# Variants of an antibody Fv against a DNA-binding protein

The target is a DNA-binding protein, or possibly one domain of it.

Target sequence: MHSPLRRMRIAHNFTLSHVAQEIRIDPATLSRIERCEQVPSVELAERLAKFYGGEINELQILYPNRYQPEEQHSMNGYSES

Starting Fv, with heavy (HC) and light (LC) chains each numbered sequentially: VH: QVQLQESGPGLVKPSETLSLTCTVSGFNVNGANWHWVRQAPGKGLEWLGVIDINGRTRYNTPFTSRLTISVDTSKNQFSLKLSSVTAADTAVYYCAGQQYGGLSHWGQGTLVTVSS VL: EIVLTQSPDFQSVTPKEKVTITCRASQSVSFRLHWYQQKPDQSPKLLIKHISNLLSGIPSRFSGSGSGTDFTLTINSLEAEDAATYYCQQTQDFPPTFGQGTKLEIK

This is the structural model for those sequences.
Amino acid sequence: MHSPLRRMRIAHNFTLSHVAQEIRIDPATLSRIERCEQVPSVELAERLAKFYGGEINELQILYPNRYQPEEQHSMNGYSES
Amino acid sequence: QVQLQESGPGLVKPSETLSLTCTVSGFNVNGANWHWVRQAPGKGLEWLGVIDINGRTRYNTPFTSRLTISVDTSKNQFSLKLSSVTAADTAVYYCAGQQYGGLSHWGQGTLVTVSS
Amino acid sequence: EIVLTQSPDFQSVTPKEKVTITCRASQSVSFRLHWYQQKPDQSPKLLIKHISNLLSGIPSRFSGSGSGTDFTLTINSLEAEDAATYYCQQTQDFPPTFGQGTKLEIK
Repeated sequence: MHSPLRRMRIAHNFTLSHVAQEIRIDPATLSRIERCEQVPSVELAERLAKFYGGEINELQILYPNRYQPEEQHSMNGYSES
Repeated sequence: QVQLQESGPGLVKPSETLSLTCTVSGFNVNGANWHWVRQAPGKGLEWLGVIDINGRTRYNTPFTSRLTISVDTSKNQFSLKLSSVTAADTAVYYCAGQQYGGLSHWGQGTLVTVSS
Repeated sequence: EIVLTQSPDFQSVTPKEKVTITCRASQSVSFRLHWYQQKPDQSPKLLIKHISNLLSGIPSRFSGSGSGTDFTLTINSLEAEDAATYYCQQTQDFPPTFGQGTKLEIK
């Protein structure tokens, strides 16, 4: 289960503990959100989007199943640097 | 390869609008935050503004009344308009893409001279 | 607005020597401090993000360190191609700001 939020953290080379500390939530809670086992509040989704500098939006965090593109990476037709 | 290329007039008259376009190749313009940065001759870097993946813009304080950044998804481009220019706006203008915290991709820059 | 002050403004350096450039922030920028290299007549190039994260393709002689308000870019054995102006940038607080730059020349 690779949510957009989990992919964003990994692409930044951040650990779960680092993000959880910066956002001031329990690392286990962040893990469940990233694994789509818990839905974050709207306020937490906004804080996470701001933490990543707007490189991910609240909809991608709140509705990860709309934005599960690993089976759909090729549909971007692709860019990769 | 992701590539950025600025285009637009190199000479703009005072009081007119400076208009530049950045063409993005090898990446969807909807997929990143896009920035404009400028550099006056012999000077340092000055951040102008950003448009994010939601289409939301933020502008550096001196430019909030004069700057517009926009995206054209059909052309895979983003643009800058800076109104009411003066000689102080003469600079090399860079478009840049943000990936994972930093400005990882830059255009080659275009000199815009504001002169009568 | 966070002011970043680099030191020195200019340095003339012998090849193979270690070079240290500092960046001091007027308030904490946490981990959101980045370094750019700009060679004459070229665009800036991102070297290091988040204090110490070296970008792919950047030589390992470059490193970054620091925390809070005091940050350092180190070039561990200067090569002639490293002659450039170096900028730090913070992205902790709006607006993002750059330092004034440090120009390195080869003796």

All structures and binding outcomes here are computed predictions, and none has been measured.

1. The predicted effect of HC R58K on binding, judged against the starting design, is neutral. Neither arginine nor lysine at this CDR-H2 position keeps a lasting contact with the target, and the positive charge is conserved. The starting design remains the template, the best design so far and the parent of the next variant.

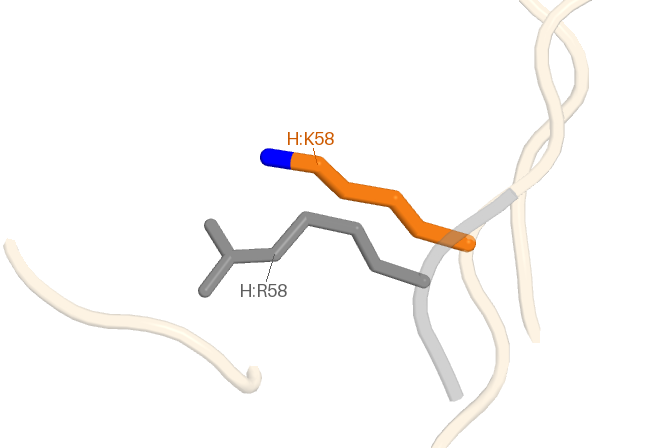
HC R58K, with the old side chain gray and the new one orange; target residues, blue in close-ups, are too distant to be drawn here. Here and below, any dashes link polar atoms that lie close in one sampled model; the text goes by what most predictions agree on, which may be fewer bonds.

2. LC H50F/N53H sharply lowers predicted affinity. In the template's CDR-L2, H50 rests against target F14, while N53 only grazes target H12 and N13. The variant cannot be placed reliably on the target, so its contacts offer no explanation, and neither substitution can be blamed alone. Both are dropped.

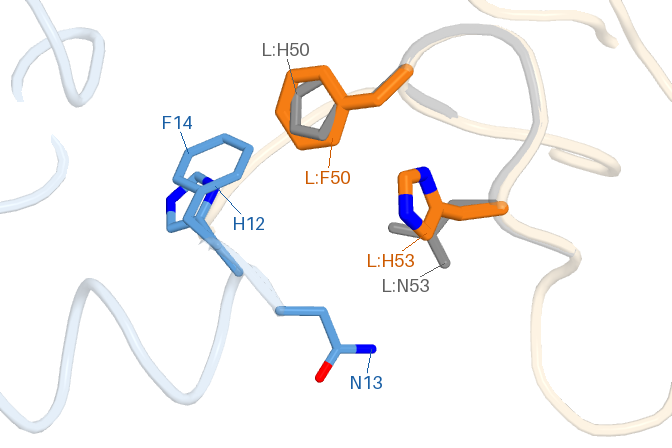
LC H50F/N53H overlaid on the template's pose, with target H12, N13 and F14.

3. HC N30S/LC N53Q is likely, by prediction, a better binder than the template. HC position 30, in CDR-H1, has no persistent contact before or after. LC Q53, one methylene longer than asparagine, turns a glancing approach into hydrogen bonds with the backbone of target H12 and N13. The extra reach may help, but the pose also shifts and the substitutions are not tested separately. This variant becomes the template.

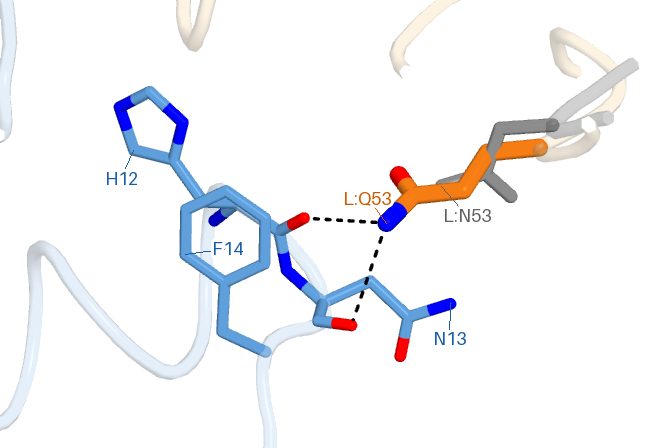
LC N53Q beside target H12, N13 and F14.

4. As a variant of the template, HC N54S is predicted to be a stronger binder. Serine at this CDR-H2 position keeps the hydrogen bond to target N57. Elsewhere, HC V2 and F27 now meet target M75 and HC N33 meets target E55, while LC Q53 loses its bond to target N13. The shorter side chain may let the heavy chain settle more favorably. The substitution is carried forward.

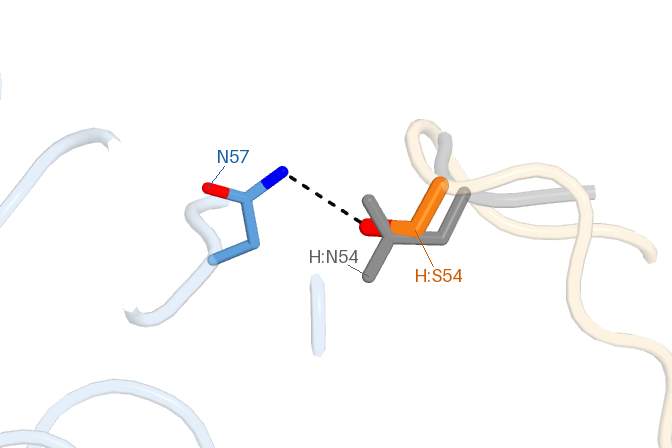
HC N54S beside target N57.

5. The computed effect of LC F31D is a large reduction in binding. The CDR-L1 phenylalanine lies against target F14, H18, E22 and F51, whereas the aspartate variant has no dependable bound arrangement. Removing a ring from this largely aromatic patch and bringing a negative charge near target E22 probably both count against it. The template keeps F31.

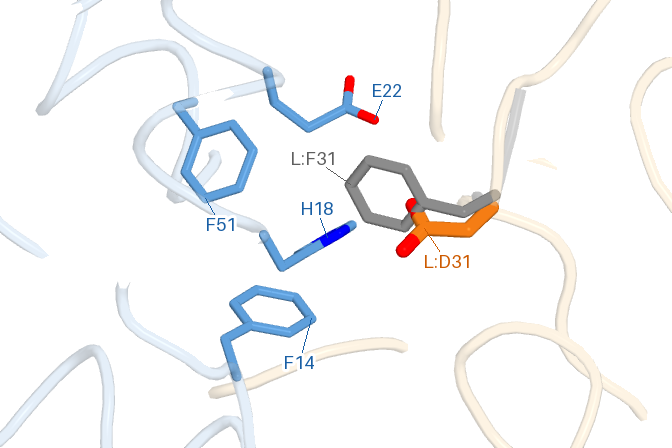
LC F31D overlaid on the template's pose, with target F14, H18, E22 and F51.

6. HC Q98K lowers predicted affinity. The CDR-H3 glutamine both lies against target E55 and hydrogen-bonds to it; lysine keeps the contact but loses the bond. Although a positive charge looks suited to glutamate, no salt bridge appears, suggesting that the geometry of the amide matters more here. Glutamine stays.

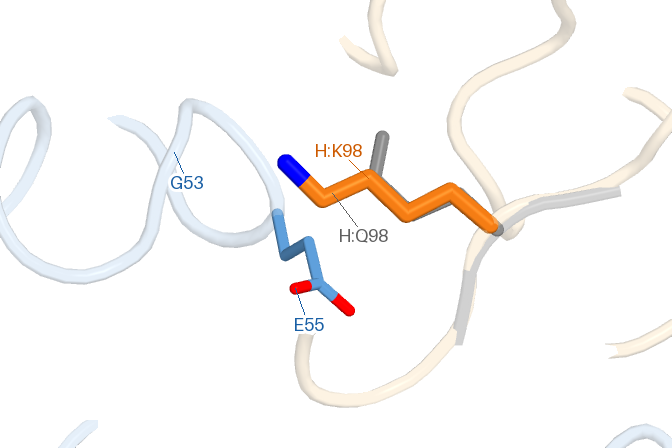
HC Q98K with target G53 and E55.

7. HC Y100S is expected to give a far poorer binder than the template. The CDR-H3 tyrosine covers target M8, A11 and H12 on a helix, and its backbone bonds to target E55. No trustworthy pose emerges with serine, which is presumably too small to cover that helical surface. The variant is set aside.

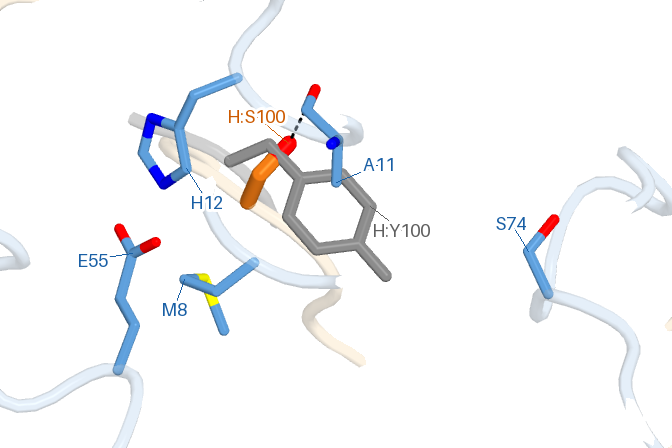
HC Y100S with target M8, A11, H12, E55 and S74.

8. Relative to the template, HC N33S is modelled as a weaker binder. The CDR-H1 asparagine bonds to the backbone of target G53 and leans on E55. Serine bonds to the backbone of target G54 instead and gives up the E55 contact. New packing, of HC F27 on target H73 and HC D52 on target G54, apparently does not compensate. The template is unchanged.

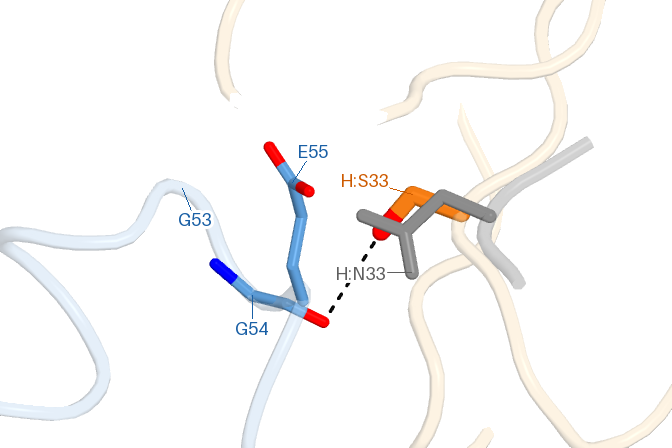
HC N33S with target G53, G54 and E55.

9. The predicted effect of HC I53L, judged against the template, is a reduction in binding. Leucine at this CDR-H2 position touches target E55 and I56 as isoleucine does, but HC N33 loses its contact with target E55 and HC S54 its bond to target N57. Moving the side chain's branch point may unsettle these neighbors. Isoleucine is retained.

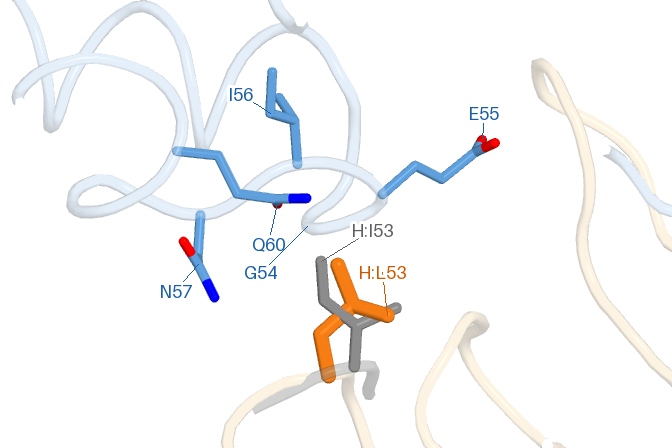
HC I53L with target E55, I56 and N57.

10. HC Q98L greatly lowers computed affinity. Leucine is close to glutamine in size but cannot reproduce its hydrogen bond to target E55, and the variant's placement is uncertain. A plausible cost is a carboxylate left against a nonpolar group with one less partner. The substitution is not kept.

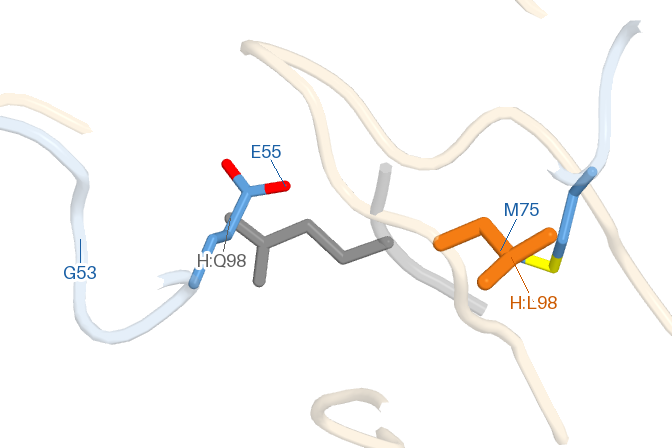
HC Q98L overlaid on the template's pose, with target G53, E55 and M75.

11. HC N33P is predicted to make a better binder than the template. Proline keeps the packing against target E55 and gives up the bond to the backbone of target G53, which HC Q98 now supplies. The ring may also steady CDR-H1. Together with the serine variant, this suggests that packing matters more at this position than a hydrogen bond of its own. The variant becomes the template.

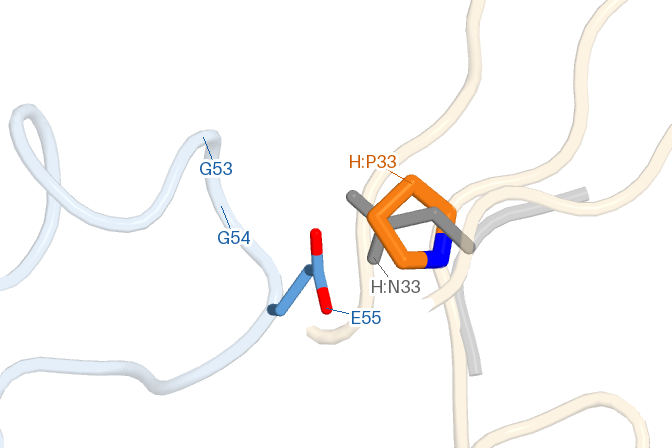
HC N33P with target G53, G54 and E55.

12. As a variant of this template, HC I53K is a weaker binder in the prediction. Isoleucine now rests on target I56 and N57. Lysine instead lies along target E55 and bonds to its backbone and to Q60, while HC P33 gains contact with target G54. However, HC S54 loses its bond to target N57, and the new contacts seem worth less than those displaced. The template stands.

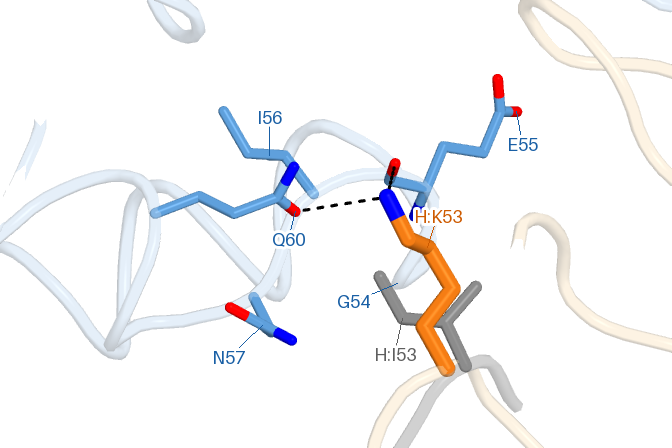
HC I53K with target G54, E55, I56, N57 and Q60.

13. The modelled effect of HC Y100M is a reduction in binding. Methionine preserves the backbone bond to target E55 and the contacts with A11 and H12, but touches target N76 in place of M8. A flexible nonpolar chain appears to replace the ring only in part, consistent with a milder loss than serine causes. Tyrosine stays.

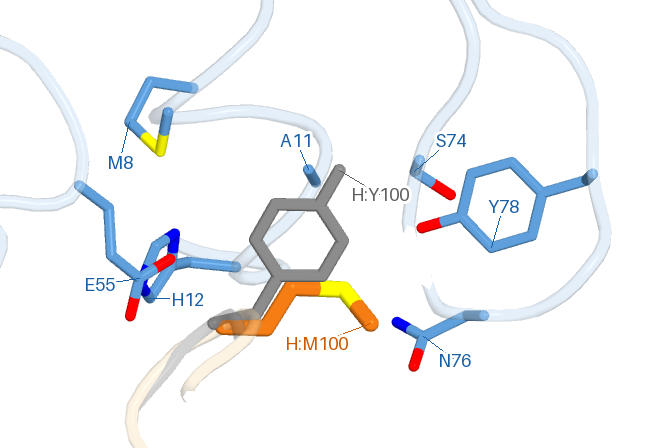
HC Y100M with target M8, A11, H12, E55 and N76.

14. HC I53L, now made in the template carrying HC P33, again lowers predicted affinity. Leucine contacts target E55 rather than I56 and N57. A loss in both backgrounds suggests that the site favors the β-branched shape of isoleucine, beyond its size and hydrophobicity. The substitution is dropped.

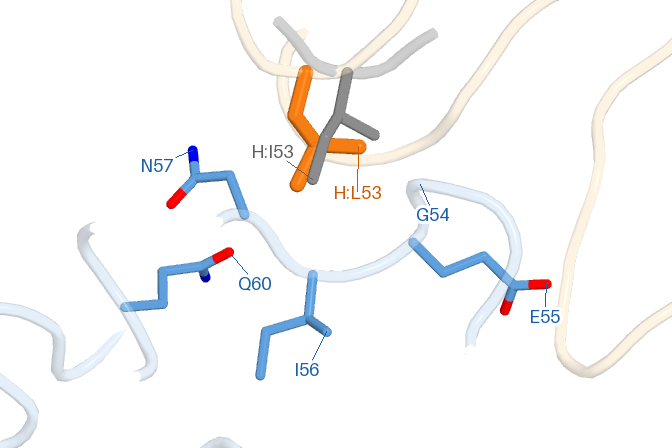
HC I53L with target G54, E55, I56, N57 and Q60.

15. HC G101V is expected to be a much poorer binder than the template. The backbone of this CDR-H3 glycine bonds to target H12 and E55. Valine keeps the E55 bond but exchanges the H12 bond for packing. Its bulk probably hinders the close backbone approach that glycine allows, and the template keeps glycine.

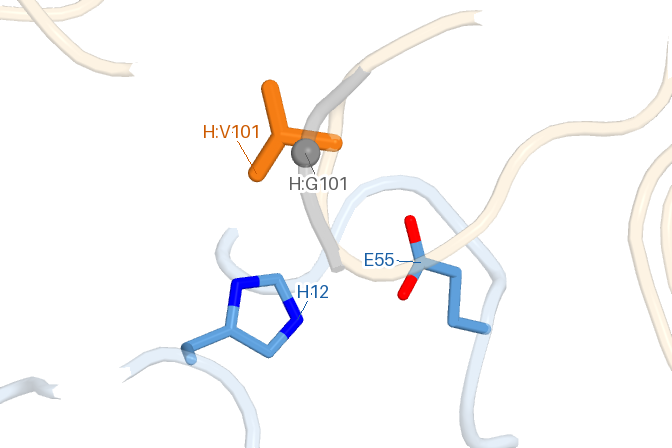
HC G101V with target H12 and E55.

16. Compared with the template, HC I53Y is computed to bind more weakly. Tyrosine touches target E55, N57 and Q60, hydrogen-bonds to Q60, and forms a backbone-to-backbone bond with target G54. Yet the contact with target I56 disappears, as does the bond from HC S54 to target N57. As with lysine, added contacts seem not to repay a disturbed fit, and the variant is set aside.

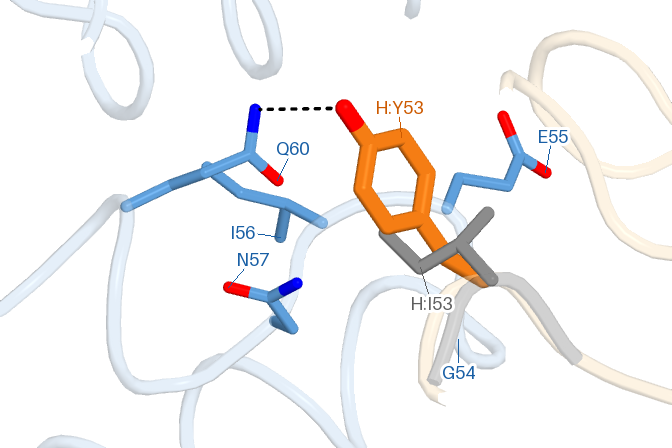
HC I53Y with target G54, E55, I56, N57 and Q60.

17. The predicted effect of HC F27Q is neutral. The CDR-H1 phenylalanine lies on target S74 and M75, whereas glutamine holds no stable contact, and HC V2, W34 and Q99 also lose their packing against target M75. That so much can go with little effect suggests that this target loop contributes little. The template is unchanged.

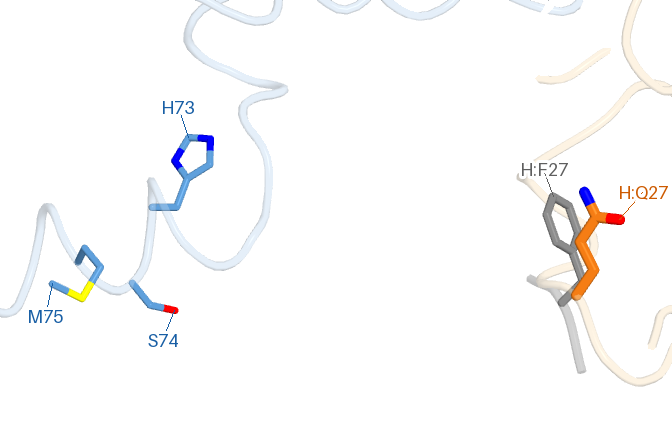
HC F27Q with target H73, S74 and M75.

18. LC R32L lowers expected affinity. The CDR-L1 arginine lies against target F51 and bonds to its backbone, while leucine only brushes target F14 and F51. LC S30 gains a bond to target E22 and LC H50 a contact with target H12, but these apparently cannot replace arginine's reach and hydrogen bonding. Arginine is retained.

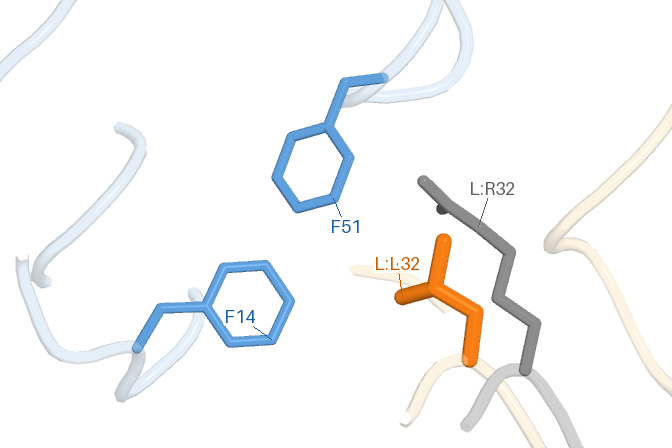
LC R32L with target F14 and F51.

The best design is variant 11, which carries HC N30S/N33P/N54S and LC N53Q. It is predicted to bind far better than the starting design, and its interface is modelled with confidence.

Final sequence: VH: QVQLQESGPGLVKPSETLSLTCTVSGFNVSGAPWHWVRQAPGKGLEWLGVIDISGRTRYNTPFTSRLTISVDTSKNQFSLKLSSVTAADTAVYYCAGQQYGGLSHWGQGTLVTVSS VL: EIVLTQSPDFQSVTPKEKVTITCRASQSVSFRLHWYQQKPDQSPKLLIKHISQLLSGIPSRFSGSGSGTDFTLTINSLEAEDAATYYCQQTQDFPPTFGQGTKLEIK

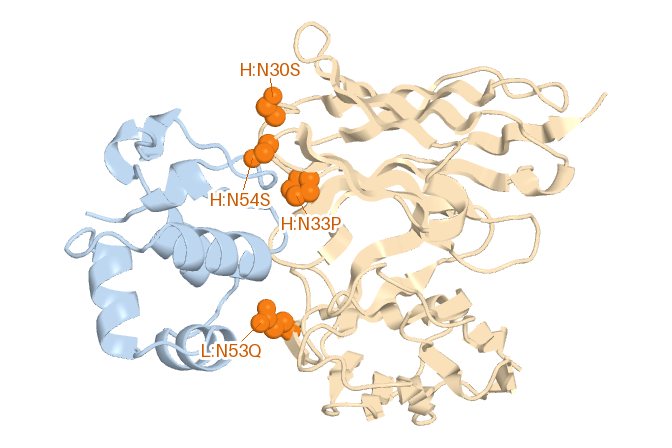
The final complex, with the target pale blue, the binder pale orange and the side chains that differ from the start as orange spheres.

The predictions favor a binder that closely fits the target loop from G53 to N57. Target E55 takes hydrogen bonds from the amide of HC Q98 and the backbones of HC Y100 and G101, with proline at HC 33 packed alongside. Further along, the preferred pair is isoleucine at HC 53, against target I56 and N57, and a small serine at HC 54, bonded to N57. HC R56 adds a salt bridge to target E58, though its value is untested.

They also favor aromatic rings at HC 100, over target M8, A11 and H12, and at LC 31, against the patch around target F14 and F51. Arginine at LC 32 secures the F51 backbone. LC H50 contacts the same patch but is never varied alone. HC S30 and LC Q53 are supported only as a pair, and neither is among the final design's main contacts.

The changes to avoid, on these predictions, are replacing either ring with a small polar residue, adding bulk at HC 101, and removing the side-chain hydrogen bonds of HC Q98 or LC R32. At HC 53, even leucine is disfavored, as are larger residues that make more contacts. HC 27 and HC 58 each tolerate the one substitution tried, and packing against target M75 appears dispensable.